# Fitting a nanobody to a Prevotella pyrophosphokinase

The surface this nanobody covers is a patch of strands and loops where hydrophobic side chains lie alongside charged ones. It belongs to 2-amino-4-hydroxy-6-hydroxymethyldihydropteridine pyrophosphokinase from Prevotella.

Target sequence: MKVIITLGSNYNQEENIRKAKERLKELFPNICFSEQKWTEPIGIVSDRFLNCIATFETSYPQAIIERYFKQIETELGDSHENHKNGLVRIDIDLIKYGNKTIRDIIWL

Starting nanobody: QVQLVESGGALVQPGGSLRLSCAASGRTSSISSMRWYRQAPGKEREWVAYIWFPVGLTLYEDSVKGRFTISRDDARNTVYLQMNSLKPEDTAVYYCAANPAGDTTDDPYWGQGTQVTVSS

Numbering runs sequentially along each chain, without an antibody scheme. The target's strands supply K2, I4, K37 and I53 to T55, and its loops supply C32 to Q36, I105 and L108.

All structures and effects on binding here are computed predictions, not measurements. Each step changes the reference, meaning the best nanobody so far, and is compared with it.

## Step 1: S32I

Binder S32, in CDR1, has no steady target contact. What does isoleucine do here?

Result: The modelled interface deteriorates, and no reliable pose emerges. The contacts do not explain why.

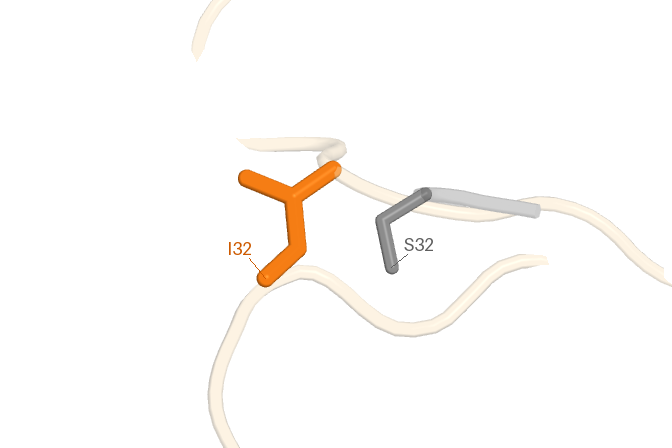
S32I, with the old side chain gray and the new one orange; target residues, blue in other close-ups, are too distant to appear. Each close-up shows one of several predicted models, with close polar atoms joined by dashes; some don't hold up in repeat predictions, and the text doesn't count them.

## Step 2: V55M and G102Y

V55 in CDR2 rests against target K2, I4 and T55, while G102 in CDR3 grazes target F33, S34 and E35. What if both grow?

Result: The modelled interface deteriorates. The nanobody cannot be placed confidently, perhaps because of crowding at either site.

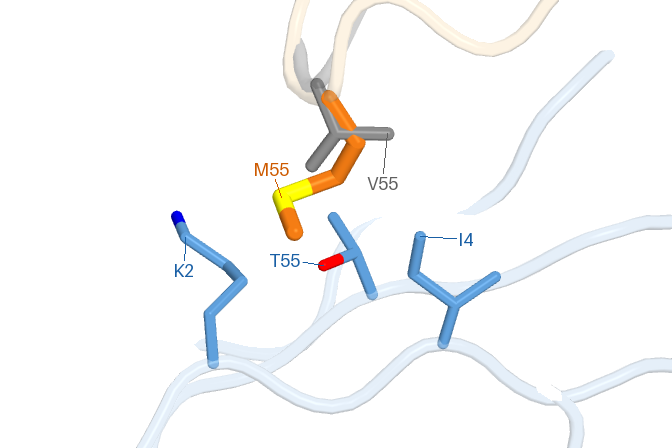
V55M laid onto the earlier pose, with target K2, I4 and T55.

## Step 3: S33Y

S33 in CDR1 hydrogen-bonds to target E35. How does tyrosine compare?

Result: The modelled interface holds level, and the reference stays. Y33 has no steady contact and the pose shifts. Binder W47 leaves target L108, but L57 reaches it, and new hydrogen bonds link binder Y50 to the target's E35 backbone and the binder's P54 backbone to target K2. Gains may offset losses.

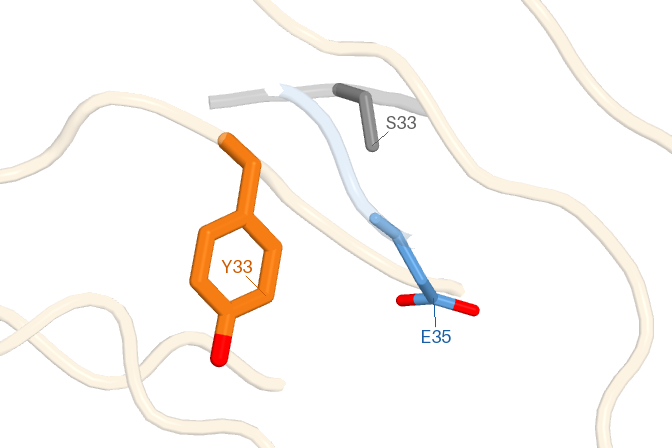
S33Y beside target E35.

## Step 4: T105Q

T105 in CDR3 just brushes target Q36. What comes of a longer polar side chain?

Result: Glutamine makes the modelled interface deteriorate and leaves the pose uncertain. So faint an original contact offers little explanation.

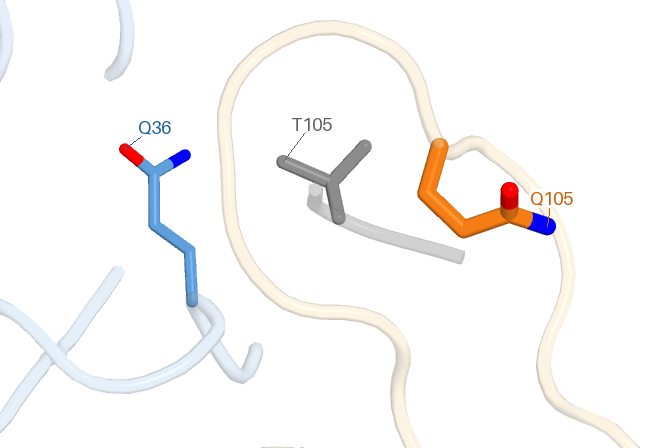
T105Q overlaid on the earlier pose, near target Q36.

## Step 5: W52M

W52 in CDR2 lies across target C32, F33, S34, I53, A54 and T55. What happens with methionine?

Result: The modelled interface is about as good as before, and the reference keeps tryptophan. M52 retains only target S34. Binder S32 gains a hydrogen bond to target E35, and binder V55 trades target T55 for C32, so neighbours may compensate.

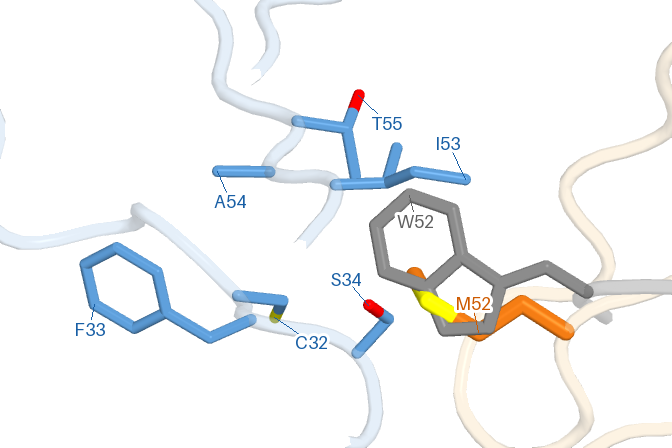
W52M with target C32 to S34 and I53 to T55.

## Step 6: R35K and Y50V

R35 in CDR1 sits near the similarly charged target K37, and Y50 in CDR2 hydrogen-bonds to target E35. How do lysine and valine fare?

Result: The modelled interface deteriorates, with no dependable pose. Valine cannot supply that hydrogen bond and lysine keeps the positive charge, though neither change is tested alone.

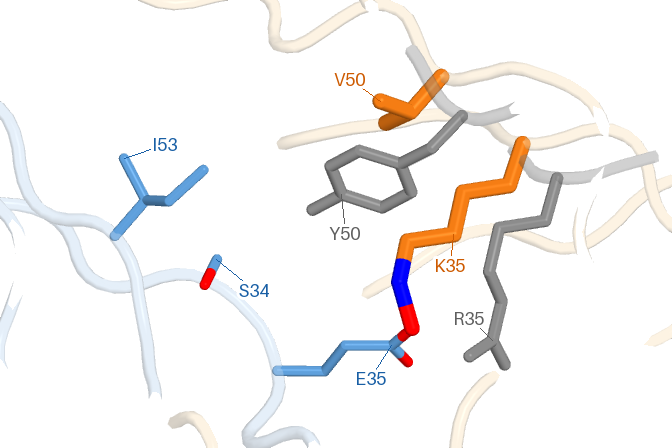
R35K and Y50V with target S34, E35 and I53.

## Step 7: V55R

Binder V55 touches target K2, I4 and T55. What does arginine make of this spot?

Result: The modelled interface deteriorates and the placement becomes unreliable. A long, positive side chain probably fits poorly beside the target's lysine and isoleucine.

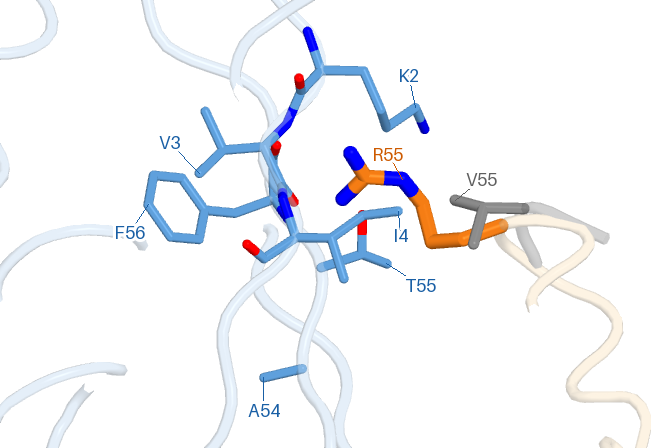
V55R laid onto the earlier pose, with target residues including K2, I4 and T55.

## Step 8: W52N and N99Y

Binder W52 covers the target patch around F33 and I53, while N99 in CDR3 leans on target E35. What if the first shrinks and the second grows?

Result: With both changes, the modelled interface deteriorates and no trustworthy pose remains. Asparagine may lack the hydrophobic surface that tryptophan and methionine share, but the tyrosine could also be responsible.

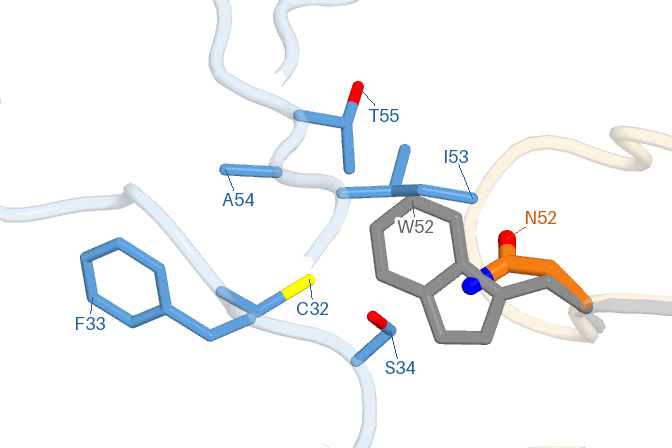
W52N overlaid on the earlier pose, with target C32 to S34 and I53 to T55.

## Step 9: Y50E and L57R

In CDR2, Y50 hydrogen-bonds to target E35 and L57 sits against target I53. What does adding charges do?

Result: The modelled interface deteriorates, leaving the pose unresolved. Glutamate might repel target E35, and arginine might be ill suited to a hydrophobic neighbour.

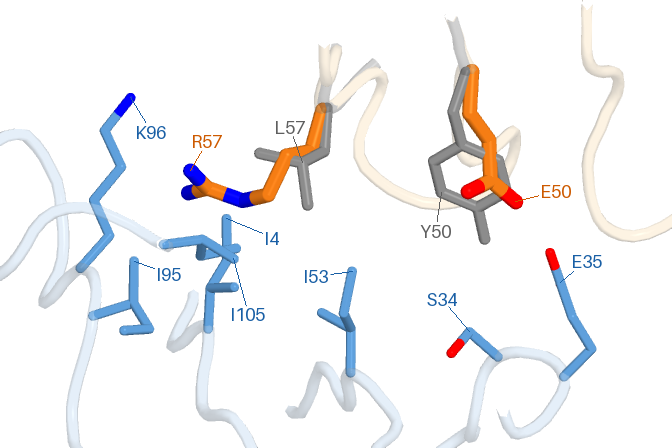
Y50E and L57R laid onto the earlier pose, with target residues including E35, I53 and K96.

## Step 10: S29F and V55S

S29 in CDR1 makes no lasting target contact, and binder V55 meets target K2, I4 and T55. How do phenylalanine and serine perform?

Result: The modelled interface improves greatly, and both changes enter the reference. S55 still touches target I4 and T55 and adds a backbone hydrogen bond to K2. F29 finds no steady partner, so serine seems the likelier cause, although the pair is never separated.

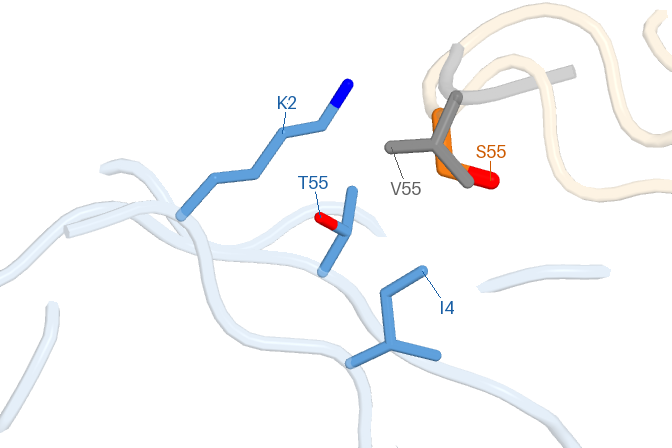
V55S with target K2, I4 and T55.

## Step 11: L57F and G102A

Binder L57 now contacts target I4 and I53, and binder G102 skims target S34 and E35. What follows from enlarging each?

Result: The modelled interface deteriorates sharply. F57 adds target I105 and A102 meets target F33, while binder D103 loses target K21. The extra contacts may come with strain from either change.

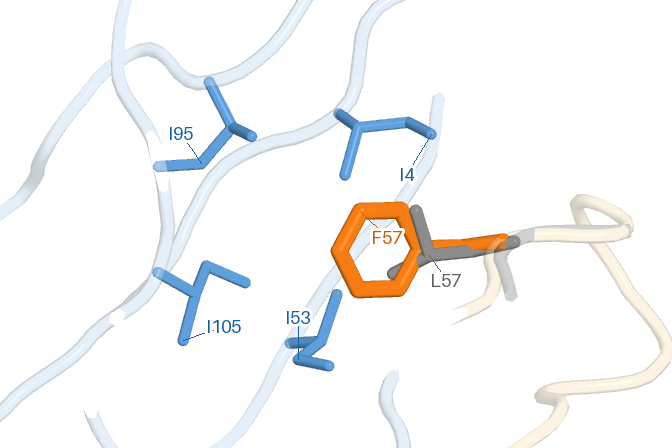
L57F among target I4, I53, I95 and I105.

## Step 12: P100H

P100 in CDR3 scarcely reaches target E35. What does histidine do in its place?

Result: The modelled interface improves, and H100 joins the reference. It too only grazes E35, but binder D103 and T105 now form backbone-to-backbone hydrogen bonds with target Q36. T105 also settles against target E35, and binder R35 is no longer close to target K37. Removing proline may free the loop to align with the target.

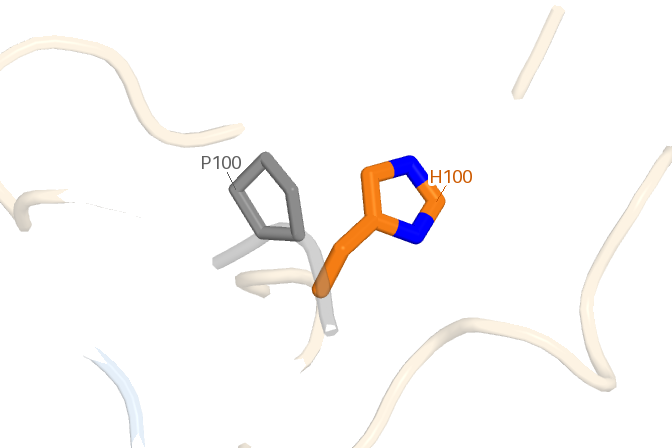
P100H, with no target residue near enough to draw.

## Step 13: W52F and P54R

Binder W52 still spans the patch around target F33 and I53, and P54 in CDR2 lightly touches target C32 and T55. How do a smaller ring and an arginine fare?

Result: A large deterioration of the modelled interface follows, without a reliable pose. Since methionine is tolerated at 52 in an earlier reference, suspicion falls partly on arginine, but neither change is isolated.

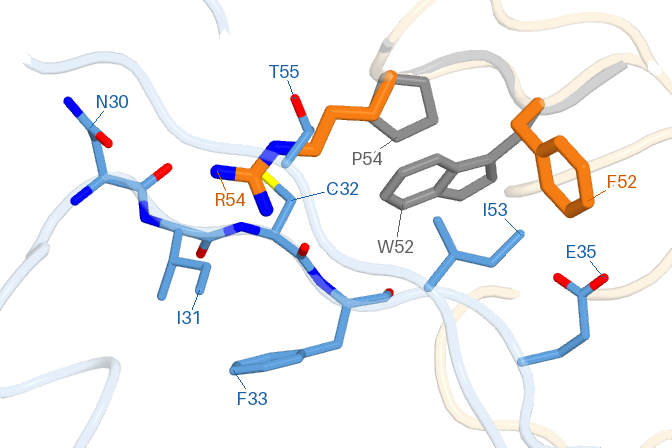
W52F and P54R overlaid on the earlier pose, with target residues including C32, F33, I53 and T55.

## Step 14: L59E

L59 in CDR2 nestles against target I105 and L108. What if it becomes glutamate?

Result: The modelled interface deteriorates. E59 keeps only target L108, and binder R35 again approaches target K37. A carboxylate is probably a poor partner for these hydrophobic side chains.

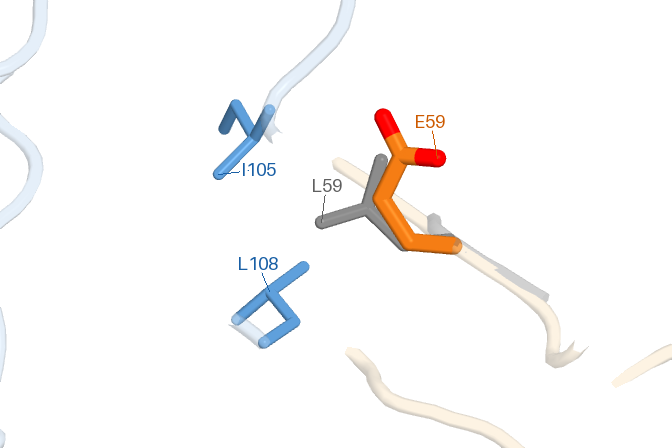
L59E with target I105 and L108.

## Step 15: G102R

Binder G102 makes glancing contact with target F33, S34 and E35. What happens with arginine?

Result: Here the modelled interface deteriorates. R102 has no steady partner, so it may cost glycine's flexibility while offering nothing back.

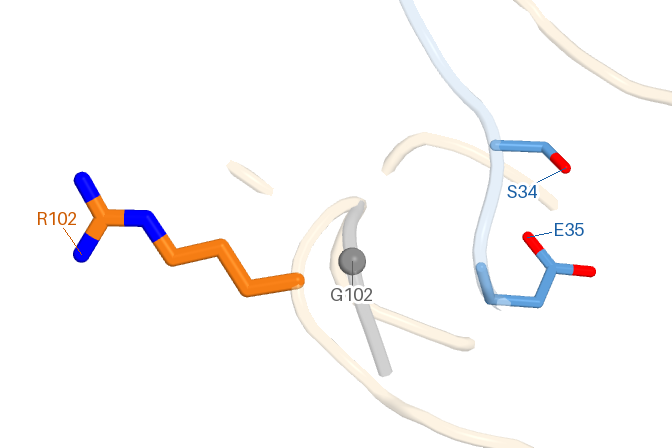
G102R near target S34 and E35.

## Step 16: T105N

Binder T105 now lies against target E35 and K37 and pairs its backbone with Q36. How does asparagine compare?

Result: The modelled interface comes out about even, so threonine stays. N105 only brushes target Q36, but a new salt bridge from binder D106 to target K37 may make up the difference.

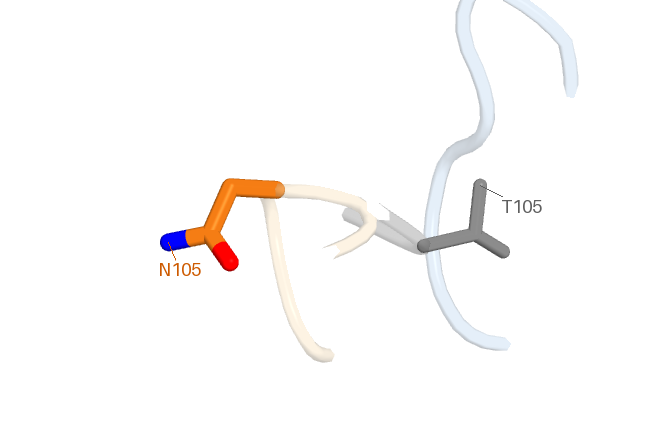
T105N with the old binder laid onto the new pose and no target residue close enough to show.

## Step 17: W52F and S55L

Binder W52 covers target C32 to S34 and I53 to T55, while binder S55 engages target K2, I4 and T55. What do phenylalanine and leucine do together?

Result: The modelled interface deteriorates severely, and the nanobody has no convincing placement. This fits a dislike of bulk at 55, although W52F may contribute.

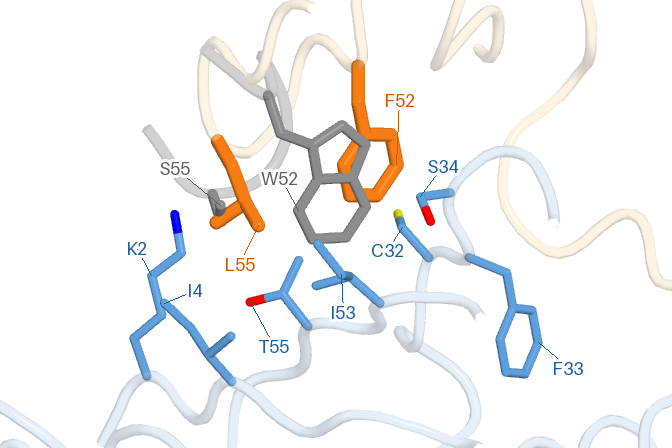
W52F and S55L with target residues including K2, I4, F33 and T55.

## Step 18: L57M

Binder L57 rests on target I4 and I53. What does an unbranched methionine do?

Result: The modelled interface deteriorates, although M57 keeps both partners and adds target I105. The contacts do not account for this; leucine's shape may simply fit better.

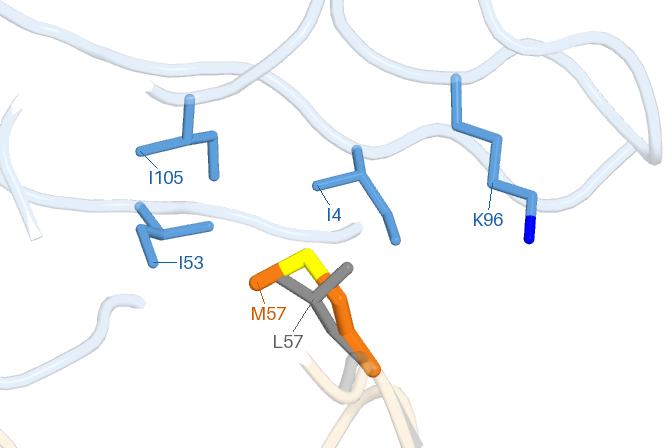
L57M with target I4, I53, K96 and I105.

## The design with S29F, V55S and P100H

The best design comes from step 12 and carries S29F, V55S and P100H. Its modelled interface is confidently predicted and greatly improved over the start.

Final sequence: QVQLVESGGALVQPGGSLRLSCAASGRTFSISSMRWYRQAPGKEREWVAYIWFPSGLTLYEDSVKGRFTISRDDARNTVYLQMNSLKPEDTAVYYCAANHAGDTTDDPYWGQGTQVTVSS

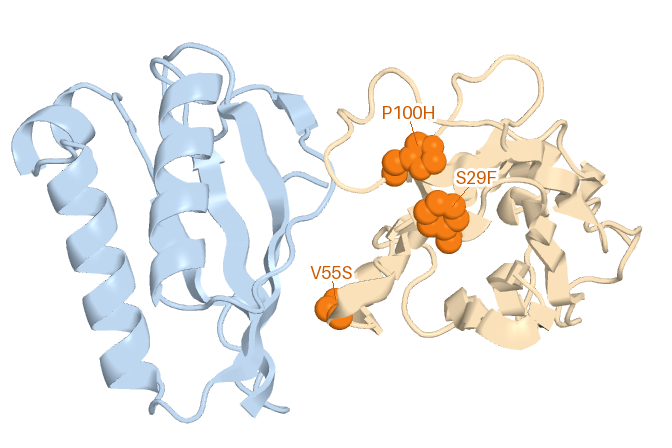
The final complex, with the target pale blue, the binder pale orange and the side chains that differ from the start as orange spheres.

## What this target wants from a binder

The predictions favor hydrophobic cover from CDR2 and the nearby framework: W52 over target F33 and I53, L57 on target I4 and I53, L59 on target I105 and L108, and W47 on target L108. Methionine is tolerated at 52, while leucine fares best of the residues tried at 57 and 59. Binder position 55 appears to need a small side chain, with serine the leading choice, though it is only introduced alongside S29F.

Target E35 is the polar centre of the final model, taking hydrogen bonds from binder S33 and Y50 and a salt bridge from binder R35. Beside it, the predictions favor a CDR3 that pairs its backbone with target Q36, with histidine over proline at 100 and glycine at 102.

They argue against bulk at binder positions 55 and 102, charge on the hydrophobic contacts, and isoleucine at 32, although some of that evidence comes from paired changes. Touching more of this target does not by itself improve predicted binding.